Swaps in a minibinder against 2,4-dihydroxyhept-2-ene-1,7-dioic acid aldolase

The binder covered a patch of strands and loops on this Patescibacteria aldolase, where lysines and arginines lay among aromatic and small polar side chains. It presented its second and third helices and the loop between them. All structures and binding effects described here were computed, not measured.

Target sequence, possibly one domain of the protein: MEGAQFDRWNDKKKVINFEGSYPHFLQGQIWWAQLGQNIATEVTGKGKDFLRPVVVVQRVYGNACLAVPLTTIQRRGDYYFSFNDLKGSAQYALLAQVRYLDGKRLKYQRSDIKKDDLGRLQDALCALIKK

Starting binder, 87 residues: SVFQKMIPLLKEVLALVKAGSKDVEKKKDIVHSTMDLAVDNDEAYDPENLDMMLALLRLIGKDSPKELQMQIDIIESLIERVEEALQ

Structure prediction before any mutation:
Amino acid sequence: MEGAQFDRWNDKKKVINFEGSYPHFLQGQIWWAQLGQNIATEVTGKGKDFLRPVVVVQRVYGNACLAVPLTTIQRRGDYYFSFNDLKGSAQYALLAQVRYLDGKRLKYQRSDIKKDDLGRLQDALCALIKK
Amino acid sequence: SVFQKMIPLLKEVLALVKAGSKDVEKKKDIVHSTMDLAVDNDEAYDPENLDMMLALLRLIGKDSPKELQMQIDIIESLIERVEEALQ
């Protein structure tokens, strides 16, 4: 039942909040993050840990970040930023779904975005906000 | 199909582990690509498969005979599950 997925996420949130620990993370890293079960068009994490990859766009408050979710499904237009990961595989950043994440949500460090691509991603995010 | 794309990736990482490859980053990159397919395609999604791939990521780079066997066991189980779902 679809309602059960929301209940499991609620239980997982309690574990993350009370028992989670802070990894060491930096701007420009790509992490598997626990995004959870979310509403309608909001991107949802998958698996028992509700995971999806994100780019850490900026660190805030020492132990949190602004992060942009990624997909490998091709996307076009102003709401998306396209880049190649370090292996040369296409990635698409969901700029409109940028969000604050506490560092406890960052489960597994995956890779890095290239420094030039990070700058371009940040520029695209700012341009979206200023429209 | 997405399962057809996952199988060669899983077989590639299995071959690297069985060969004793020291290229930890290549093995992890293959697993990450396989996880992307599972996360981005609902028909390929099985929560157990994603958990197994995360467990595999934590084992890659560990070289004891027991840890290498655990890596092999996980990858072979993933291949079986994906092949069964493909049929």

Each mutant was made from the reference, the best design up to that point, and compared with it.

1. D42E and D51S changed acidic binder residues. Asp42, in the loop, had formed a salt bridge with target Lys46, while Asp51, in helix 3, had contacted target Lys48 and hydrogen-bonded to its backbone, close to target Asp49. The pair was predicted to strengthen binding and became the reference. Glu42 kept the bridge, and Ser51 stayed against Lys48 while hydrogen-bonding to Asp49. Replacing a repulsion between carboxylates with a hydrogen bond may explain the gain, although neither swap was tried alone.

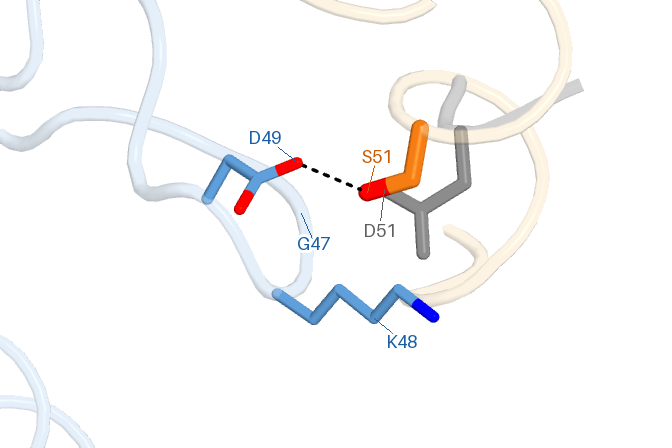
D51S beside target Gly47, Lys48 and Asp49, with the old side chain gray, the new one orange and target residues blue. Throughout, dashed lines are the polar contacts of just the one model drawn; the text follows the consensus of the predictions, so the two can differ.

2. Y45I, P47R and L57Y came together. Binder Tyr45 had touched target Lys46 and hydrogen-bonded to Gln5, Pro47 had shared a backbone hydrogen bond with target Lys48, and Leu57 had rested against target Tyr108. Predicted affinity fell sharply. The mutant could not be placed reliably on the target, perhaps because losing proline loosened the loop or arginine was repelled by nearby lysines.

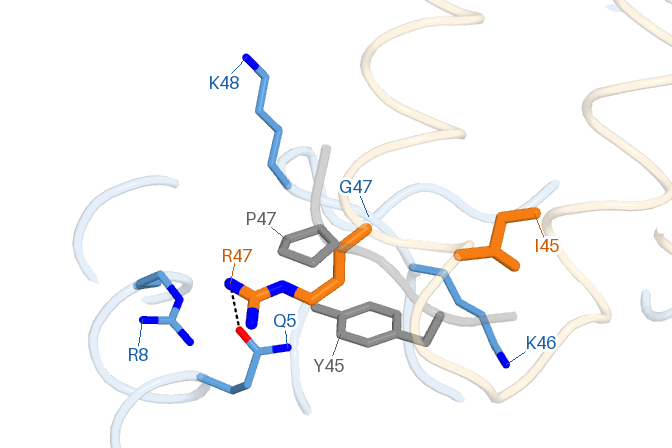
P47R and Y45I near target Gln5, Lys46, Gly47 and Lys48.

3. D36V and L54V put valines into helices 2 and 3. Binder Asp36 had touched target Thr72 and formed a salt bridge with Arg110, and Leu54 had leaned on target Tyr108. These swaps were expected to hurt badly, and no dependable binding arrangement emerged. Valine cannot pair with arginine and suits helices less well than leucine, so either could have contributed.

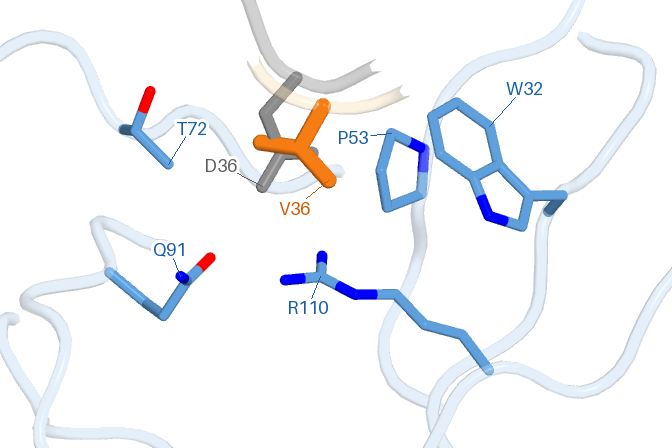
D36V near target Trp32, Thr72 and Arg110.

4. D36L, L50A and L54I replaced the binder's partners for target Arg110 and Thr72 (Asp36), Lys46 (Leu50) and Tyr108 (Leu54). The mutant was expected to be a much weaker binder, with an uncertain position on the target. Losing the charge pair and trimming the nonpolar surface against Lys46 were both plausible causes.

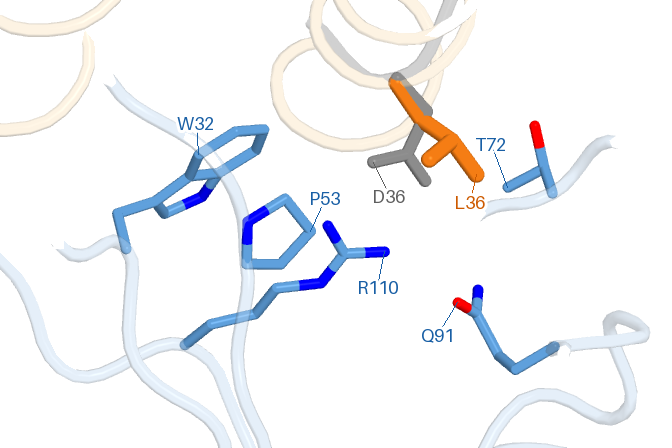
D36L, overlaid on the reference pose, near target Trp32, Thr72 and Arg110.

5. D29N, D36A and V39E all lay in helix 2. Binder Asp29 had contacted target Lys87, Asp36 had bridged to target Arg110, and Val39 had nestled among target Trp32, Lys46 and Arg52. The combination was predicted to be very harmful, leaving no trustworthy complex. It removed acids facing basic residues and may have crowded a charge against the tryptophan ring.

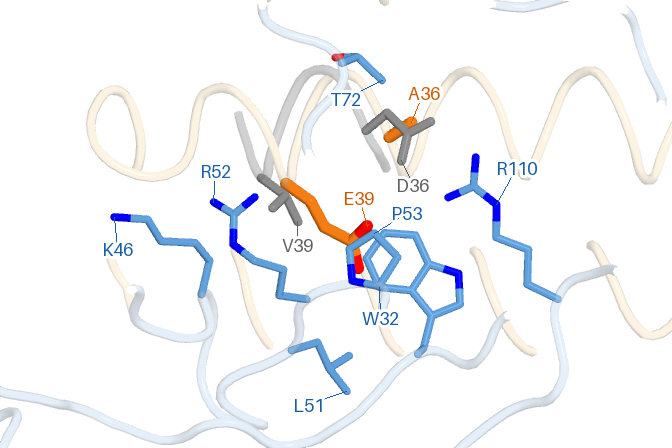
V39E and D36A, overlaid on the reference pose, near target Trp32, Lys46, Arg52 and Arg110.

6. V39T, R58G and E67Y were combined. Binder Val39 had sat by target Trp32, Lys46 and Arg52, Arg58 had touched target Tyr108 and hydrogen-bonded to the backbone of Lys107, and Glu67 in helix 4 had no lasting partner. Predicted affinity dropped steeply, and the docking was unresolved. Threonine may have been too polar for valine's niche, while glycine removed arginine's reach and could have destabilized helix 3.

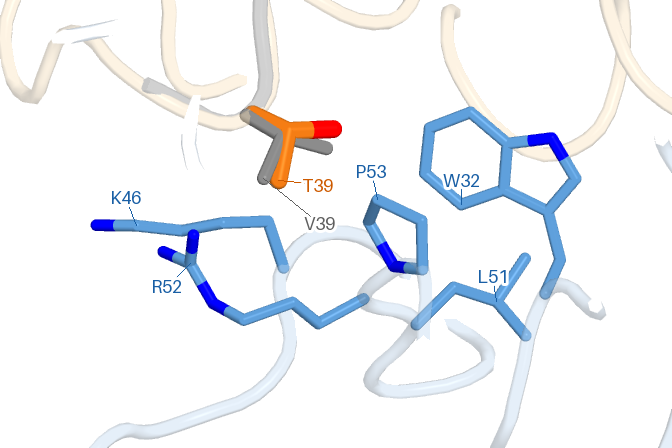
V39T near target Trp32, Lys46 and Arg52.

7. L50F and S51D altered neighbors in helix 3. Binder Leu50 had touched target Lys46, and Ser51 had touched target Lys48 and hydrogen-bonded to Asp49. The pair was predicted to weaken binding. Phe50 reached target Trp32, Lys46, Gly47 and Leu51, but Asp51 traded the bond to Asp49 for one to the Lys48 backbone. Binder Lys28 and His32 also lost hold of target Tyr108, and binder Glu48 lost its salt bridge to target Lys48, suggesting that local gains came with a shifted fit.

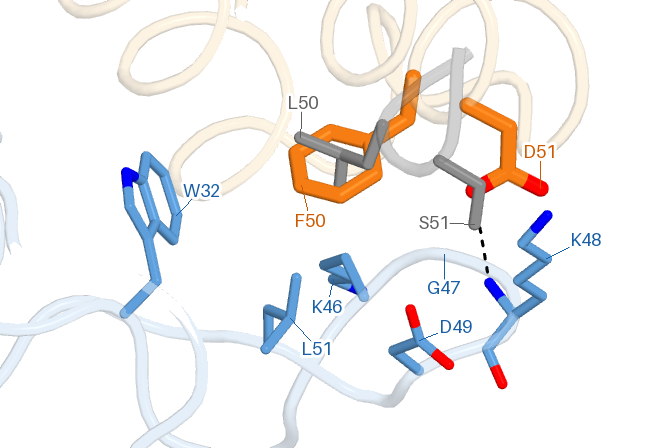
L50F and S51D near target Trp32, Lys46, Lys48 and Asp49.

8. R58N alone shortened the binder side chain that had reached target Tyr108 and the Lys107 backbone. It was expected to hurt. Asn58 only grazed Tyr108, and binder Ser51 lost its contacts with target Lys48 and Asp49. Arginine's length and hydrogen bonding probably helped seat helix 3, despite the positive charge of Lys107 nearby.

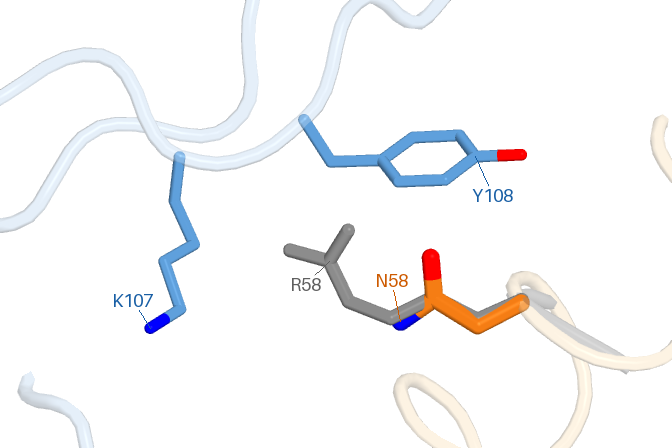
R58N beside target Lys107 and Tyr108.

9. N49L changed a helix 3 residue of the binder that had no persistent target contact. Predicted affinity rose, and this mutant became the reference. Leu49 made no steady contact either, so the interface did not explain the gain. Leucine's greater preference for helices might have steadied the binder.

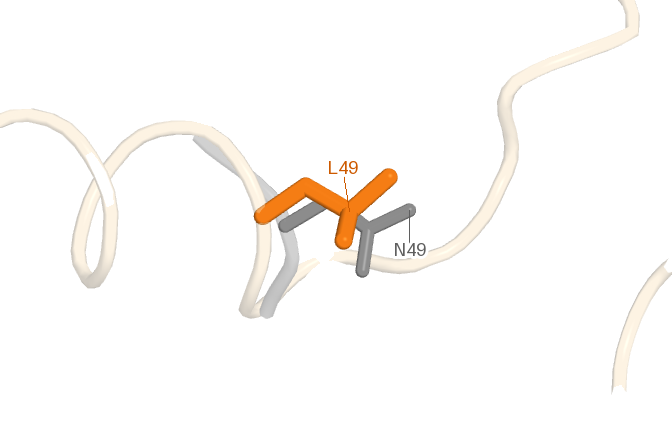
N49L, with no target residue close enough to be drawn.

10. V39Y, L50A and R58L replaced binder Val39 (against target Trp32, Lys46 and Arg52), Leu50 (against target Lys46) and Arg58 (against target Tyr108 and the Lys107 backbone). The set was predicted to weaken binding greatly, and no convincing complex was found. Tyrosine may have overfilled valine's niche, while the other swaps removed nonpolar bulk and a hydrogen-bond donor.

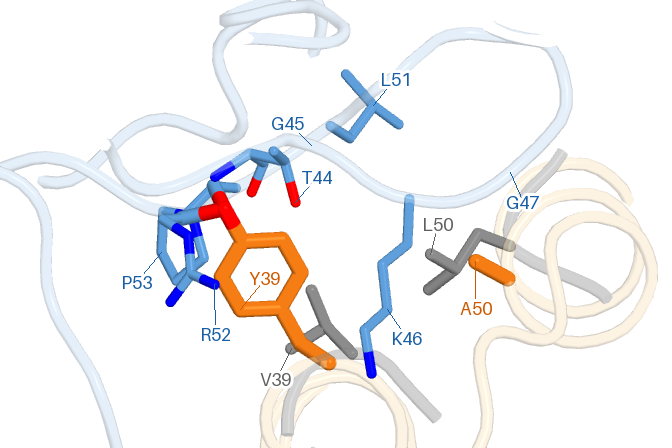
V39Y and L50A near target Lys46, Gly47, Leu51 and Arg52.

11. M35Y, P47H and S51Y introduced aromatic rings. Binder Met35 had lain against target Trp32, Pro47 had bonded to the target Lys48 backbone, and Ser51 had engaged target Lys48 and Asp49. A much weaker binder was expected, and its placement was unreliable. The rings may have been too bulky for these close approaches, though no single swap could be blamed.

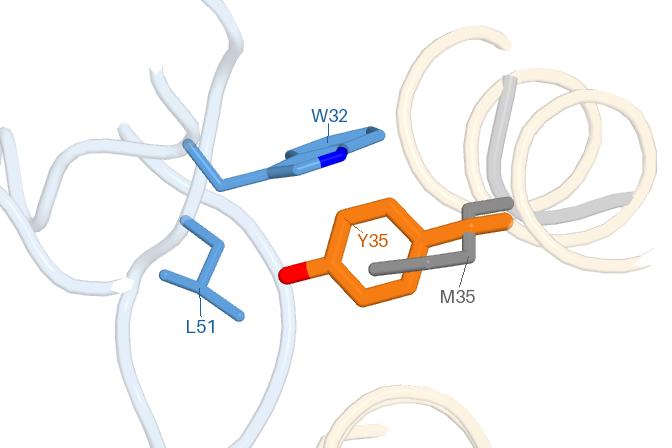
M35Y, overlaid on the reference pose, beside target Trp32 and Leu51.

12. H32Q, D36H and L57Y were next. Binder His32 had hydrogen-bonded to target Trp32 and touched Tyr108 and Arg110, Asp36 had paired with the same arginine, and Leu57 had met the same tyrosine. The swaps were predicted to be strongly harmful, with no settled binding mode. Changing both binder residues around Arg110 probably disrupted that patch.

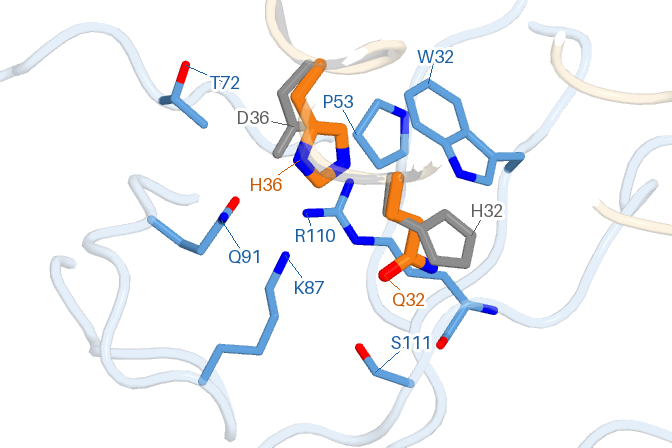
D36H and H32Q, overlaid on the reference pose, near target Trp32, Thr72 and Arg110.

13. D36E and L57M kept the chemical character of binder Asp36, which had contacted target Arg110 and Thr72, and Leu57, which had contacted target Tyr108. Predicted affinity fell a long way, and the complex could not be modelled with confidence. Because the negative charge was retained, side-chain length or shape seemed to matter at one or both sites.

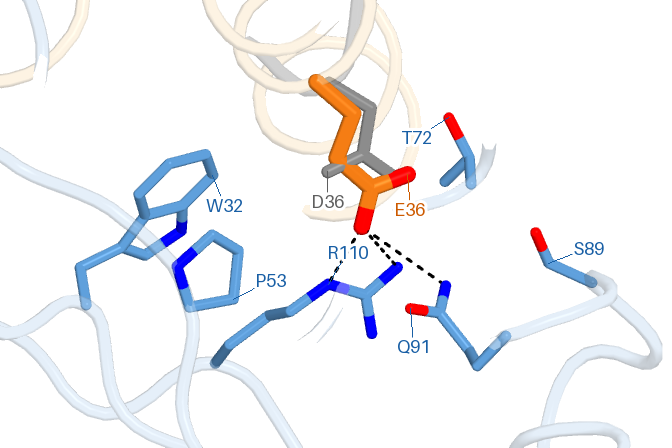
D36E near target Trp32, Thr72 and Arg110.

14. F3Y in helix 1, with M70K and L86D in helix 4, replaced hydrophobic binder residues that had no steady target partner. The set was expected to help and became the reference. The new side chains also stayed clear, but the backbones of binder Ala38 and Ala44 gained hydrogen bonds to target Lys46, and binder Pro47 settled against target Gly47. Any benefit was presumably indirect.

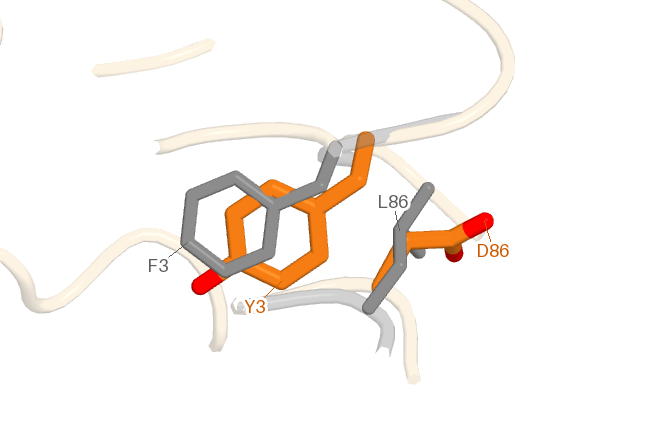
F3Y and L86D, with no target residue close enough to be drawn.

15. D40L alone removed a carboxylate from helix 2. Binder Asp40 had formed a salt bridge with target Arg52, hydrogen-bonded to Thr71 and Thr72, including the latter's backbone, and touched Ile73. The swap was predicted to be severely harmful, and the binder no longer had a well-defined position. Leucine could supply none of those polar bonds, which suggested that Asp40 was an anchor.

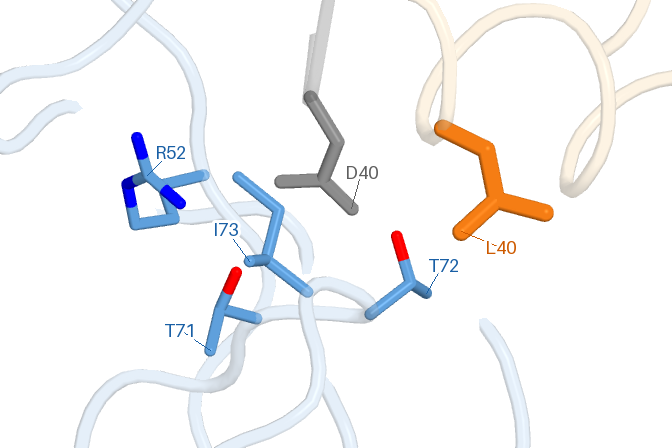
D40L among target Arg52, Thr71, Thr72 and Ile73.

16. S51D, now by itself, replaced the binder serine that had touched target Lys48 and hydrogen-bonded to Asp49. It was expected to hurt greatly. Asp51 still touched Lys48 but sat near the like charge of Asp49, and binder Ala44 and Pro47 lost their bonds to the target loop. New contacts by binder Leu50 and Leu54 apparently did not compensate. Repulsion was the likely cause, consistent with mutants 1 and 7.

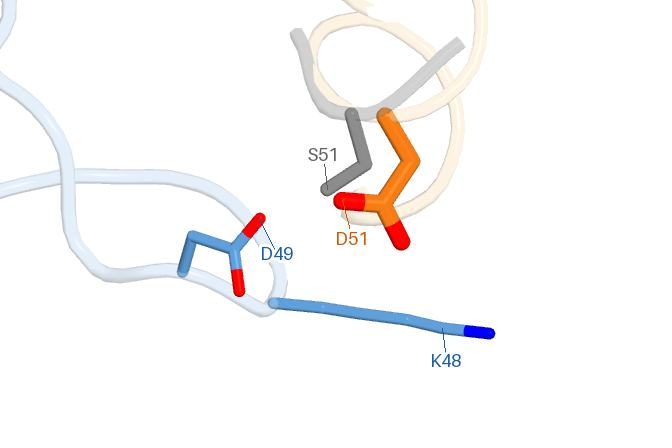
S51D beside target Lys48 and Asp49.

17. D36R, N41Q and E48K changed binder Asp36 and Glu48, which had formed salt bridges with target Arg110 and Lys48 respectively, and Asn41, whose backbone had bonded to target Lys46. Predicted affinity plunged, and no credible docking remained. The charge reversals probably turned attraction into repulsion on this basic surface.

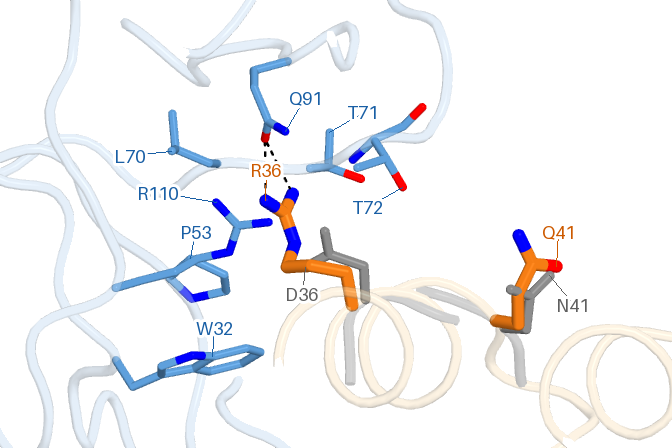
D36R and N41Q near target Thr71, Thr72 and Arg110.

The best design was mutant 14, carrying F3Y, D42E, N49L, D51S, M70K and L86D. It had a confidently modelled interface and was expected to be a much stronger binder than the start.

Final binder: SVYQKMIPLLKEVLALVKAGSKDVEKKKDIVHSTMDLAVDNEEAYDPELLSMMLALLRLIGKDSPKELQKQIDIIESLIERVEEADQ

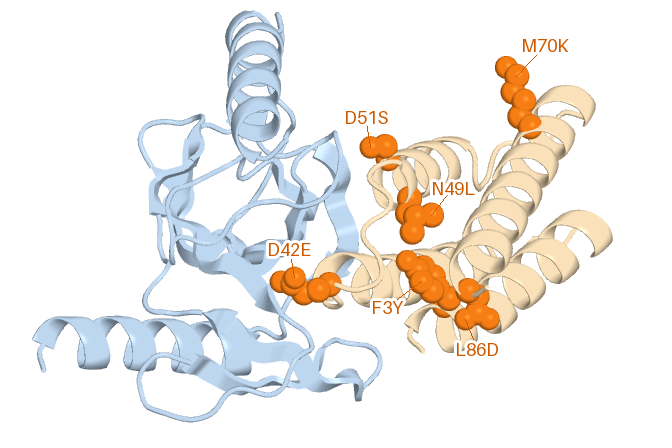
The final complex, with the target pale blue, the binder pale orange and side chains that differ from the start as orange spheres.

The predictions favored a binder that met this target's basic surface with precisely placed acids. Single swaps gave the clearest evidence: aspartate at binder position 40 for target Arg52, Thr71 and Thr72, a small neutral hydrogen-bonding residue at 51 beside target Asp49, and a long donor such as arginine at 58 for the target Lys107 backbone and Tyr108. Every mutant that replaced binder Asp36, the partner of target Arg110, or the compact, nonpolar Val39 fared much worse, although always with other swaps present.

The favored design also kept His32 and Met35 against target Trp32, Leu54 and Leu57 against target Tyr108, and Pro47, Glu48 and Leu50 along the target loop from Lys46 to Lys48. The predictions argued against an acid beside target Asp49 and, less directly, against added bulk in close contacts or positive charges facing target Arg110 and Lys48. They left room for gains at binder positions outside the interface.